# Reshaping a minibinder against a MarR-type helix-turn-helix protein

The target was an HTH MarR-type domain-containing protein from the Terrabacteria group, and the starting design was an 84-residue minibinder. Both the complexes and the binding outcomes described here were predicted by computer, and nothing was measured.

Target sequence: MDFDQADAINQAIRRLSLRHRARVGELLAPLGLYPGQEALLLELARSGPMIQAALGAALGCEPPSVTQMSRKLEASGYVRRRPARGDKRASVVELTDSGAALVEQIRRLWRDLAEETVAGVAETSVTQLPALLNTLAGNVQRADRPAAQ

Starting binder: SFFFLFPFFSSLIRRNRRRFLAEAERYARRNGSGVAERARRFAAALDDDDDDDDDAAAALRSMDYDDRQELENVIYFFAAAEER

In silico complex, binder last:
């Protein structure tokens, strides 16, 4: 691979990442949410109540970040936190009724964002896109990730 | 992840300060927020550094969670508009 092709690949990845992140922020702002909070709410909807540390791990979030997000969402009425049974040092996070209603709005915008993002891409390529992107993400490992053990 | 890209964001904002502040003003009006003032202070902190962004980064890390997240949104939105 020559430099021009390598540069084109790296620039395309950067452009997509910045534009997608900016668009997520723009779509979430009318809901009073910041990027990351939608992922937390979606994870709770998928998995049910979770230990806060496990929720952070599932989202790839550092413990202070998941704590700050959970506190904000609790203050907004979208989640509640309670001590875990058998370990009072751990907190369980779960959706409220208002949180579940907000998740339905997030699901709509998430579908709309995906459709907008892939507009003009052939349907067969869209079908393969999650596997391709996951392969790329797996090839690019960060040094500050927890060990793969 | 925002701080991993901090040198990129700081360089981009320094080169395009007026456009960054204009974008922050538009964002603030659309969202009814005080983020424009925070953006002005952040840009000023970048200018006062002698190519050392540590003071600006420290100010951002010490910011209230909501205020920091909103300012980060503005910075990402600005950077996306400036991409090549």
């Amino acid at each position: 691979m020559d430099f021009d092709q390598a540069d084109a690949i790296n620039q395309a990845i950067r452009r997509l990442s910045l534009r997608h992140r900016a668009r997520v922020g723009e779509l979430l702002a009318p809901l009073g949410l910041y990027p990351g909070q939608e992922a937390l709410l979606l994870e709770l909807a998928r998995s049910g109540p979770m230990i806060q540390a496990a929720l952070g791990a599932a989202l790839g979030c550092e413990p202070p970040s998941v704590t700050q997000m959970s506190r904000k969402l609790e203050a907004s009425g979208y989640v509640r936190r309670r001590p875990a049974r058998g370990d009072k040092r751990a907190s369980v996070v779960e959706l409220t009724d208002s949180g579940a209603a907000l998740v339905e709005q997030i699901r709509r915008l998430w579908r709309d964002l995906a459709e907008e993002t892939v507009a003009g891409v052939a349907e067969t390529s869209v079908t393969q896109l999650p596997a391709l992107l996951n392969t790329l993400a797996g090839n690019v490992q960060r040094a500050d990730r927890p060990a793969a053990q | 992840s925002f701080f991993f890209l901090f040198p990129f964001f700081s360089s981009l904002i320094r080169r395009n300060r007026r456009r960054f502040l204009a974008e922050a003003e538009r964002y603030a009006r659309r969202n009814g927020s005080g983020v424009a003032e925070r953006a002005r202070r952040f840009a000023a902190a970048l200018d006062d550094d002698d190519d050392d962004d540590d003071d600006a980064a420290a100010a951002l890390r010490s910011m209230d969670y909501d205020d920091r997240q909103e300012l980060e949104n503005v910075i990402y939105f600005f950077a996306a508009a400036e991409e090549r």

The binder sat mainly on its fifth helix. At one end, Y65, D66, Q69 and E70 gathered around target Y34, Q68, M69 and K72. Farther along, binder N73 hydrogen-bonded to target R21, while Y76, F77, A79 and A80 lay along the target helix bearing L18. F8 and F9, from the binder's first helix, also met L18.

Each trial was compared with the baseline, the best design up to that point.

## Along the fifth helix

Trial 1 made Y76G, removing a tyrosine that rested on target L18 and R21. The variant was a poorer predicted binder and could not be placed reliably on the target. Glycine offers no ring to cover those side chains and tends to loosen a helix, and either effect could have mattered.

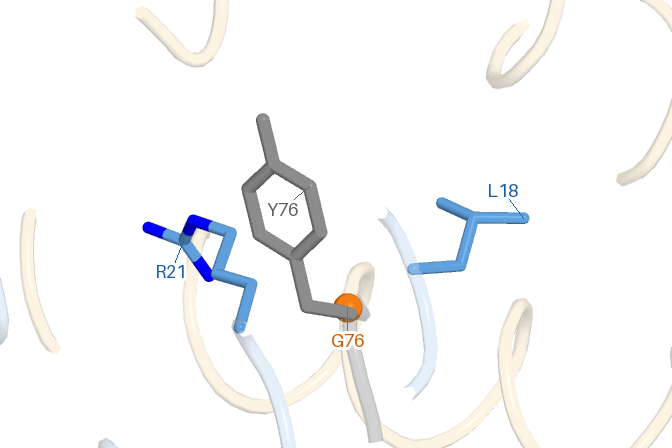
Y76G beside target L18 and R21, with the old side chain in gray, the new one in orange and target residues in blue. Each close-up shows one of several predicted models, with close polar atoms joined by dashes; the text follows the consensus of the predictions, so the two can differ.

Trial 2, E70A, shortened a glutamate lying against target Y34. Predicted binding was stronger, and this became the baseline. The alanine only grazed Y34 and binder D66 stopped packing on that ring, but binder Y65 gained a hydrogen bond to target Q37. Removing a partly buried charge may have helped, as may alanine's preference for helices.

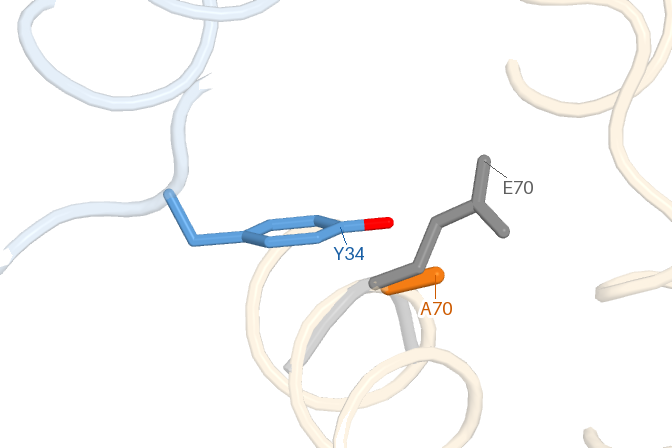
E70A next to target Y34.

Trial 3 combined N31A+D66M. Binder N31, in the second helix, brushed target A29, while D66 had a salt bridge to target K72 and a backbone hydrogen bond with Y34. The pair scored far below the baseline, and no trustworthy pose emerged. Methionine cannot pair with lysine's charge, a plausible cause, although N31A was not tested separately.

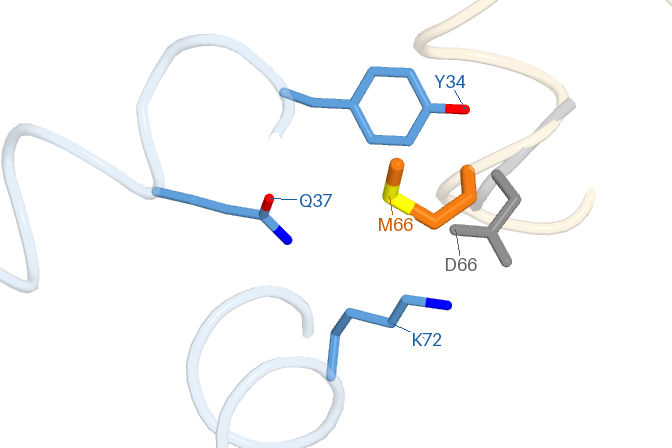
D66M laid onto the earlier design's pose, with target Y34, Q37 and K72.

In trial 4, F8L+F77G replaced two phenylalanines, the first packed on target R14 and L18, the second on A22, G25 and E26. The result was a better predicted binder and was carried forward. Binder L8 now only skimmed R14 and L18, and G77 skimmed A22. Thinner contacts do not explain a gain, though one of the rings may have been crowding the fit.

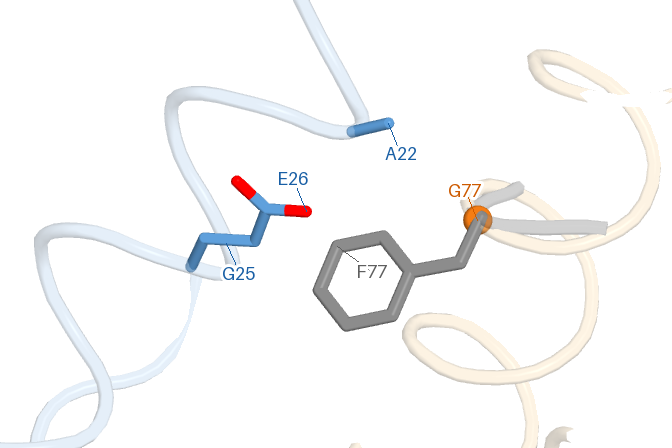
F77G opposite target A22, G25 and E26.

## The target's Y34 loop and the binder's nearby residues

Trial 5 introduced E23T+Q69M+A70H. Binder E23 had no lasting target contact, Q69 leaned on target Y34, and A70 just reached it. The variant scored above the baseline and replaced it. T23 stayed clear of the target, binder M69 packed on Y34, and H70 both packed against it and hydrogen-bonded to it. Binder Y65 and D66 also settled onto Y34, with D66 gaining a hydrogen bond. A snugger enclosure for the tyrosine's ring probably helped, but no single replacement can take the credit.

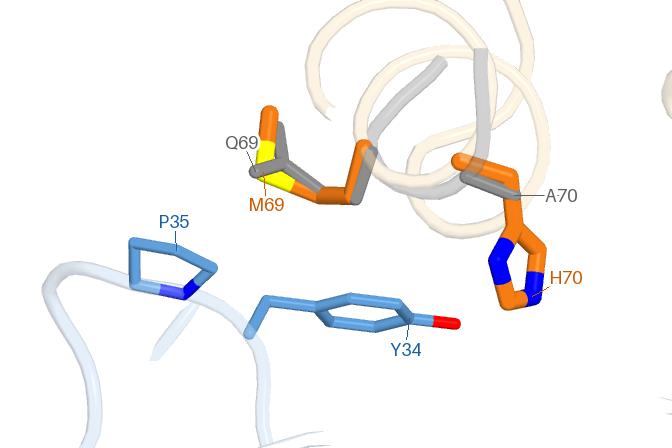
Q69M and A70H around target Y34 and P35.

Trial 6 tested Y65A+E72R+Y76P. Binder Y65 lay against target Y34, Q68, M69 and K72 and hydrogen-bonded to Q37; E72 brushed target R21; Y76 covered L18 and R21. Predicted binding was far weaker, with no dependable placement. Losing both tyrosines, reversing a charge and putting proline into a helix were all plausible causes.

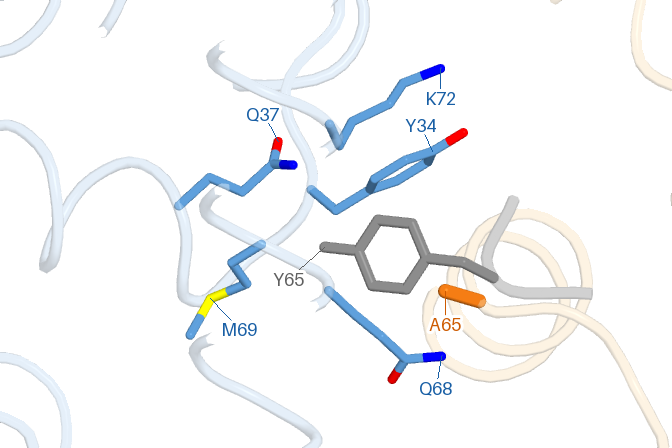
Y65A superimposed on the earlier design's pose, with target Y34, Q37, Q68, M69 and K72.

Trial 7 made M63L at a binder loop position with no consistent target contact. It scored about level with the baseline, which was kept. Leucine likewise stayed off the target, so this mild hydrophobic swap probably left the interface alone.

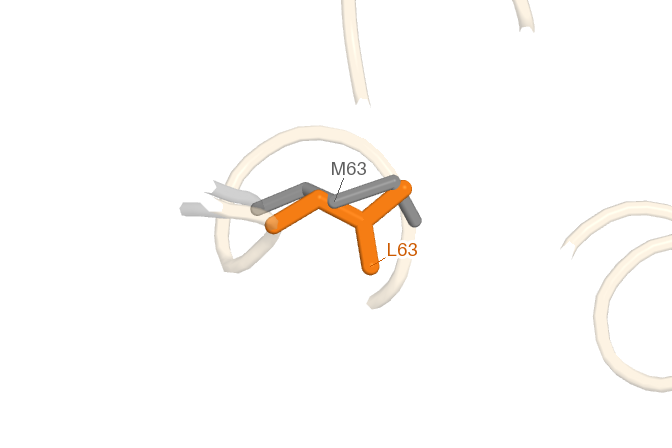
M63L, with no target residue near enough to be drawn.

R68N+M69L followed in trial 8. Binder R68 lightly touched target Q68, and binder M69 sat on target Y34. This was a much poorer predicted binder, and its pose was uncertain. Branched leucine may fit the ring less well than flexible methionine, or asparagine may have been too short to stand in for arginine.

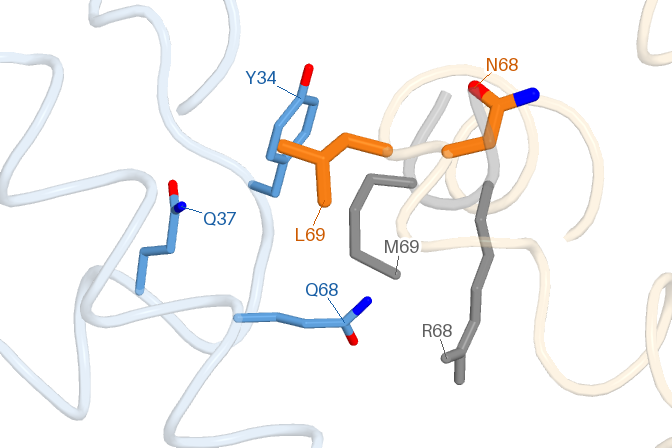
M69L and R68N laid onto the earlier design's pose, with target Y34, Q37 and Q68.

Trial 9 paired N31T+Y65R, changing the binder's light contact with target A29 and the tyrosine nestled among target Y34, Q37, Q68, M69 and K72. Predicted binding became much weaker, and no convincing complex formed. Arginine would trade an aromatic ring for a positive charge near target K72, a likely mismatch, though N31T may have contributed.

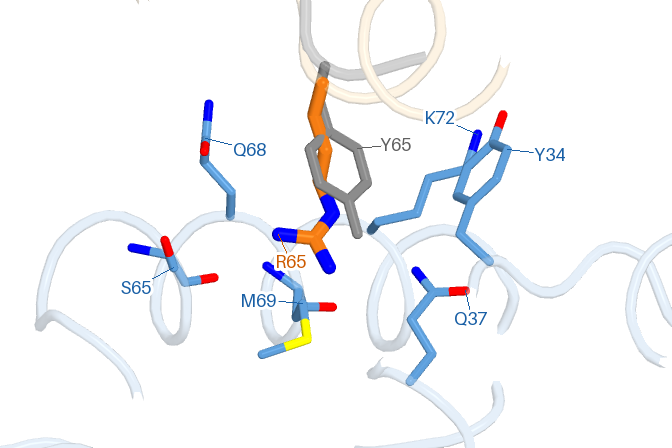
Y65R superimposed on the earlier design's pose, with target Y34, Q37, S65, Q68, M69 and K72.

Trial 10, Y65S+E72A, replaced the same tyrosine and the glutamate at the edge of target R21. It scored far below the baseline, without a reliable pose. Serine keeps a hydroxyl but lacks tyrosine's reach and surface. Alanine, serine and arginine at binder position 65 all pointed to a need for the ring, although each came with other replacements.

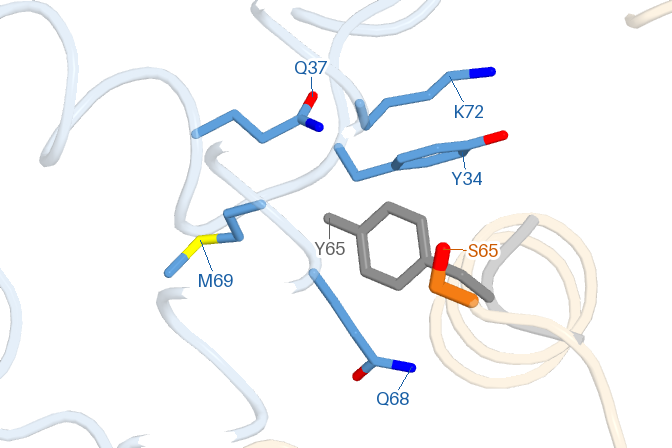
Y65S laid onto the earlier design's pose, with target Y34, Q37, Q68, M69 and K72.

## The L18 helix and the Y34 loop

Trial 11 made E72Y+A80Q+E83M. Binder E72 grazed target R21, A80 packed on L18 and R19, and E83, in the binder's tail, lay on L18. The variant was a far poorer predicted binder. Y72 met the target's terminal Q149, Q80 extended to A22 as well, and M83 shifted to R14, with a backbone hydrogen bond to R15. These new contacts do not explain the loss, though glutamine may have been too large for the alanine's place.

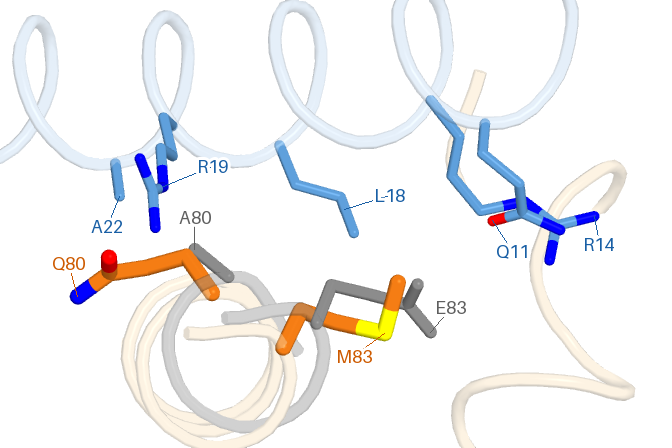
E83M and A80Q near target Q11, R14, L18, R19 and A22.

Trial 12 used L5P+M69Q, replacing a binder leucine that brushed target L18 and the methionine on target Y34. Predicted binding was weaker. P5 lost steady contact, while the restored Q69 still packed on Y34. Glutamine may be a less suitable partner for the ring, but proline could also have disturbed the binder's first helix.

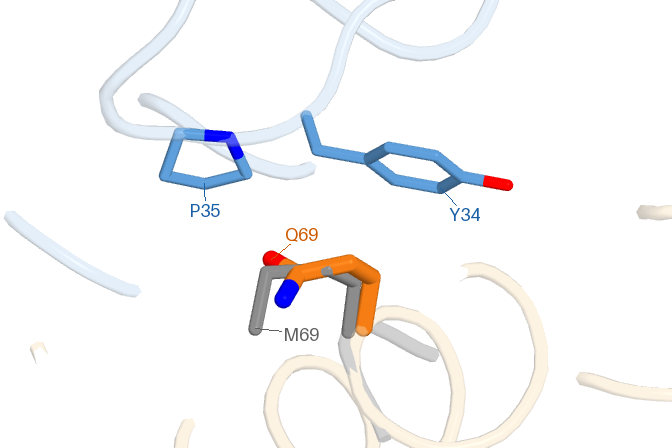
M69Q beside target Y34 and P35.

In trial 13 the replacements were L8Y+E72D+A80E. Binder L8 skimmed target R14 and L18, E72 skimmed R21, and A80 rested on L18 and R19. The combination scored far below the baseline. Y8 packed more fully on R14 and L18, D72 still grazed R21, and E80 added contact with A22 and a salt bridge to R19. As with glutamine, a longer side chain at position 80 may have been hard to accommodate, even with a complementary charge.

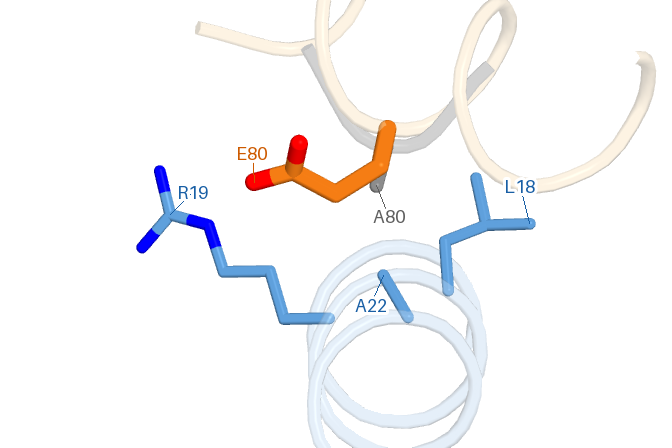
A80E against target L18, R19 and A22.

Trial 14, N31M+M69Y, altered the binder residues bordering target A29 and packing on target Y34, respectively. It gave a much poorer predicted binder whose placement was unresolved. A rigid tyrosine might crowd the Y34 loop where methionine could bend, but the effect of N31M could not be separated.

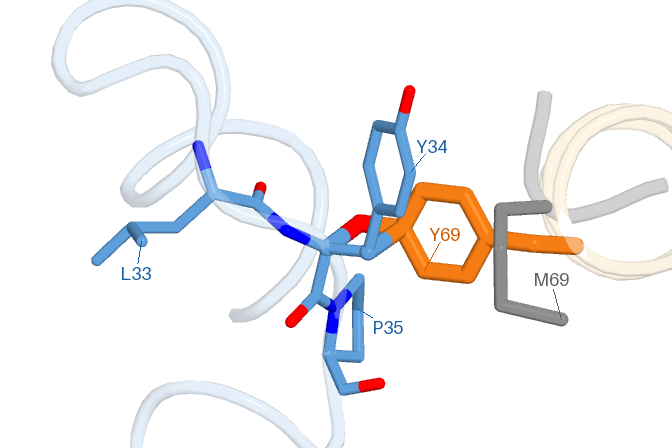
M69Y near target L33, Y34 and P35.

Trial 15 made G77E+E83V, where binder G77 had just reached target A22 and E83 lay on L18. Predicted binding was stronger, making this the baseline. V83 packed on target R15 and L18, and E77 packed on target E26 despite their shared negative charge. Valine's nonpolar surface may suit L18 and arginine's hydrocarbon stem, while replacing glycine may have steadied the helix enough to offset the repulsion.

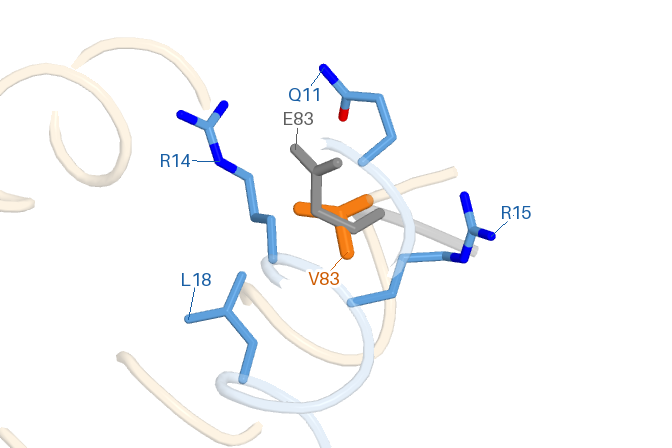
E83V beside target Q11, R14, R15 and L18.

Trial 16 combined F9W+N31R+Y76H. Binder F9 packed on target L18, N31 brushed A29, and Y76 spanned L18 and R21. The variant scored far below the baseline. W9 kept its L18 contact and R31 packed on A29, but H76 retained only R21. Binder A79 gained contact with L18, and Y65 with target M69. Losing the tyrosine's cover over L18 would fit trial 1, though the other replacements may share responsibility.

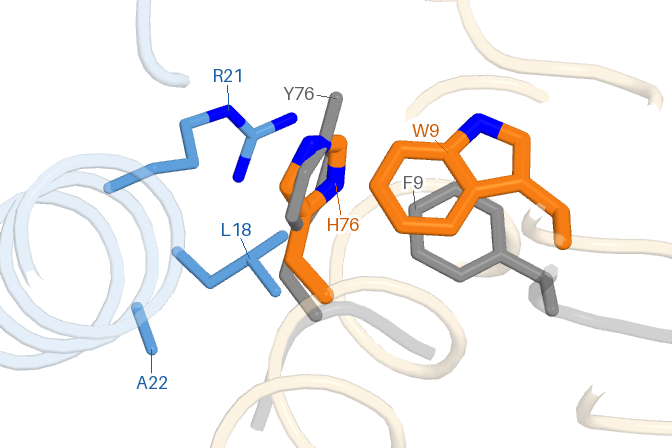
Y76H and F9W near target L18, R21 and A22.

## The interface as a whole

The best design came from trial 15. It was a far better predicted binder than the start, had a confidently modeled interface, and carried F8L+E23T+Q69M+E70H+F77E+E83V.

Final binder: SFFFLFPLFSSLIRRNRRRFLATAERYARRNGSGVAERARRFAAALDDDDDDDDDAAAALRSMDYDDRMHLENVIYEFAAAEVR

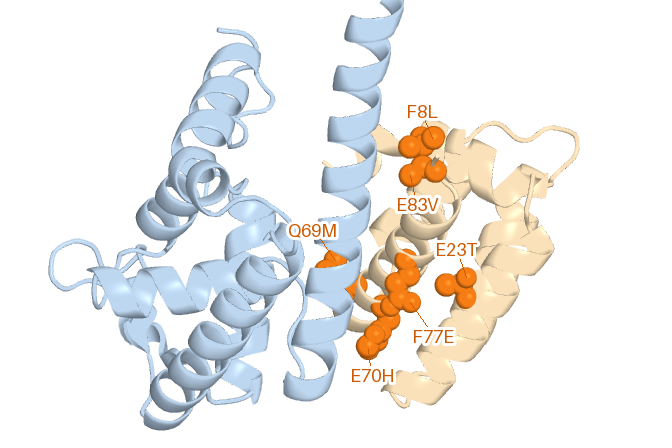
The final complex, with the target in pale blue, the binder in pale orange and side chains that differ from the start as orange spheres.

Around target Y34, the predictions favored an enclosure built from binder Y65, D66, M69 and H70: an aromatic ring that also hydrogen-bonds to target Q37, an acid paired with target K72, a flexible nonpolar chain, and a ring that both packs and hydrogen-bonds. Nearby, binder R68 hydrogen-bonded to target Q68, and N73 to target R21.

Along the target's L18 helix, they favored binder Y76 over L18 and R21, small A80, and nonpolar L8, F9 and V83. Position 77 did not need an aromatic ring.

The predictions argued against removing either interface tyrosine or the acid at 66, enlarging A80, and placing proline in the contacting helices. Every variant that altered binder N31 or E72 also scored far lower, so their light contacts were no assurance that they could be changed freely. Only Y76G and E70A isolated an effect at the interface, and the other preferences remain inferences from combined replacements and modeled contacts.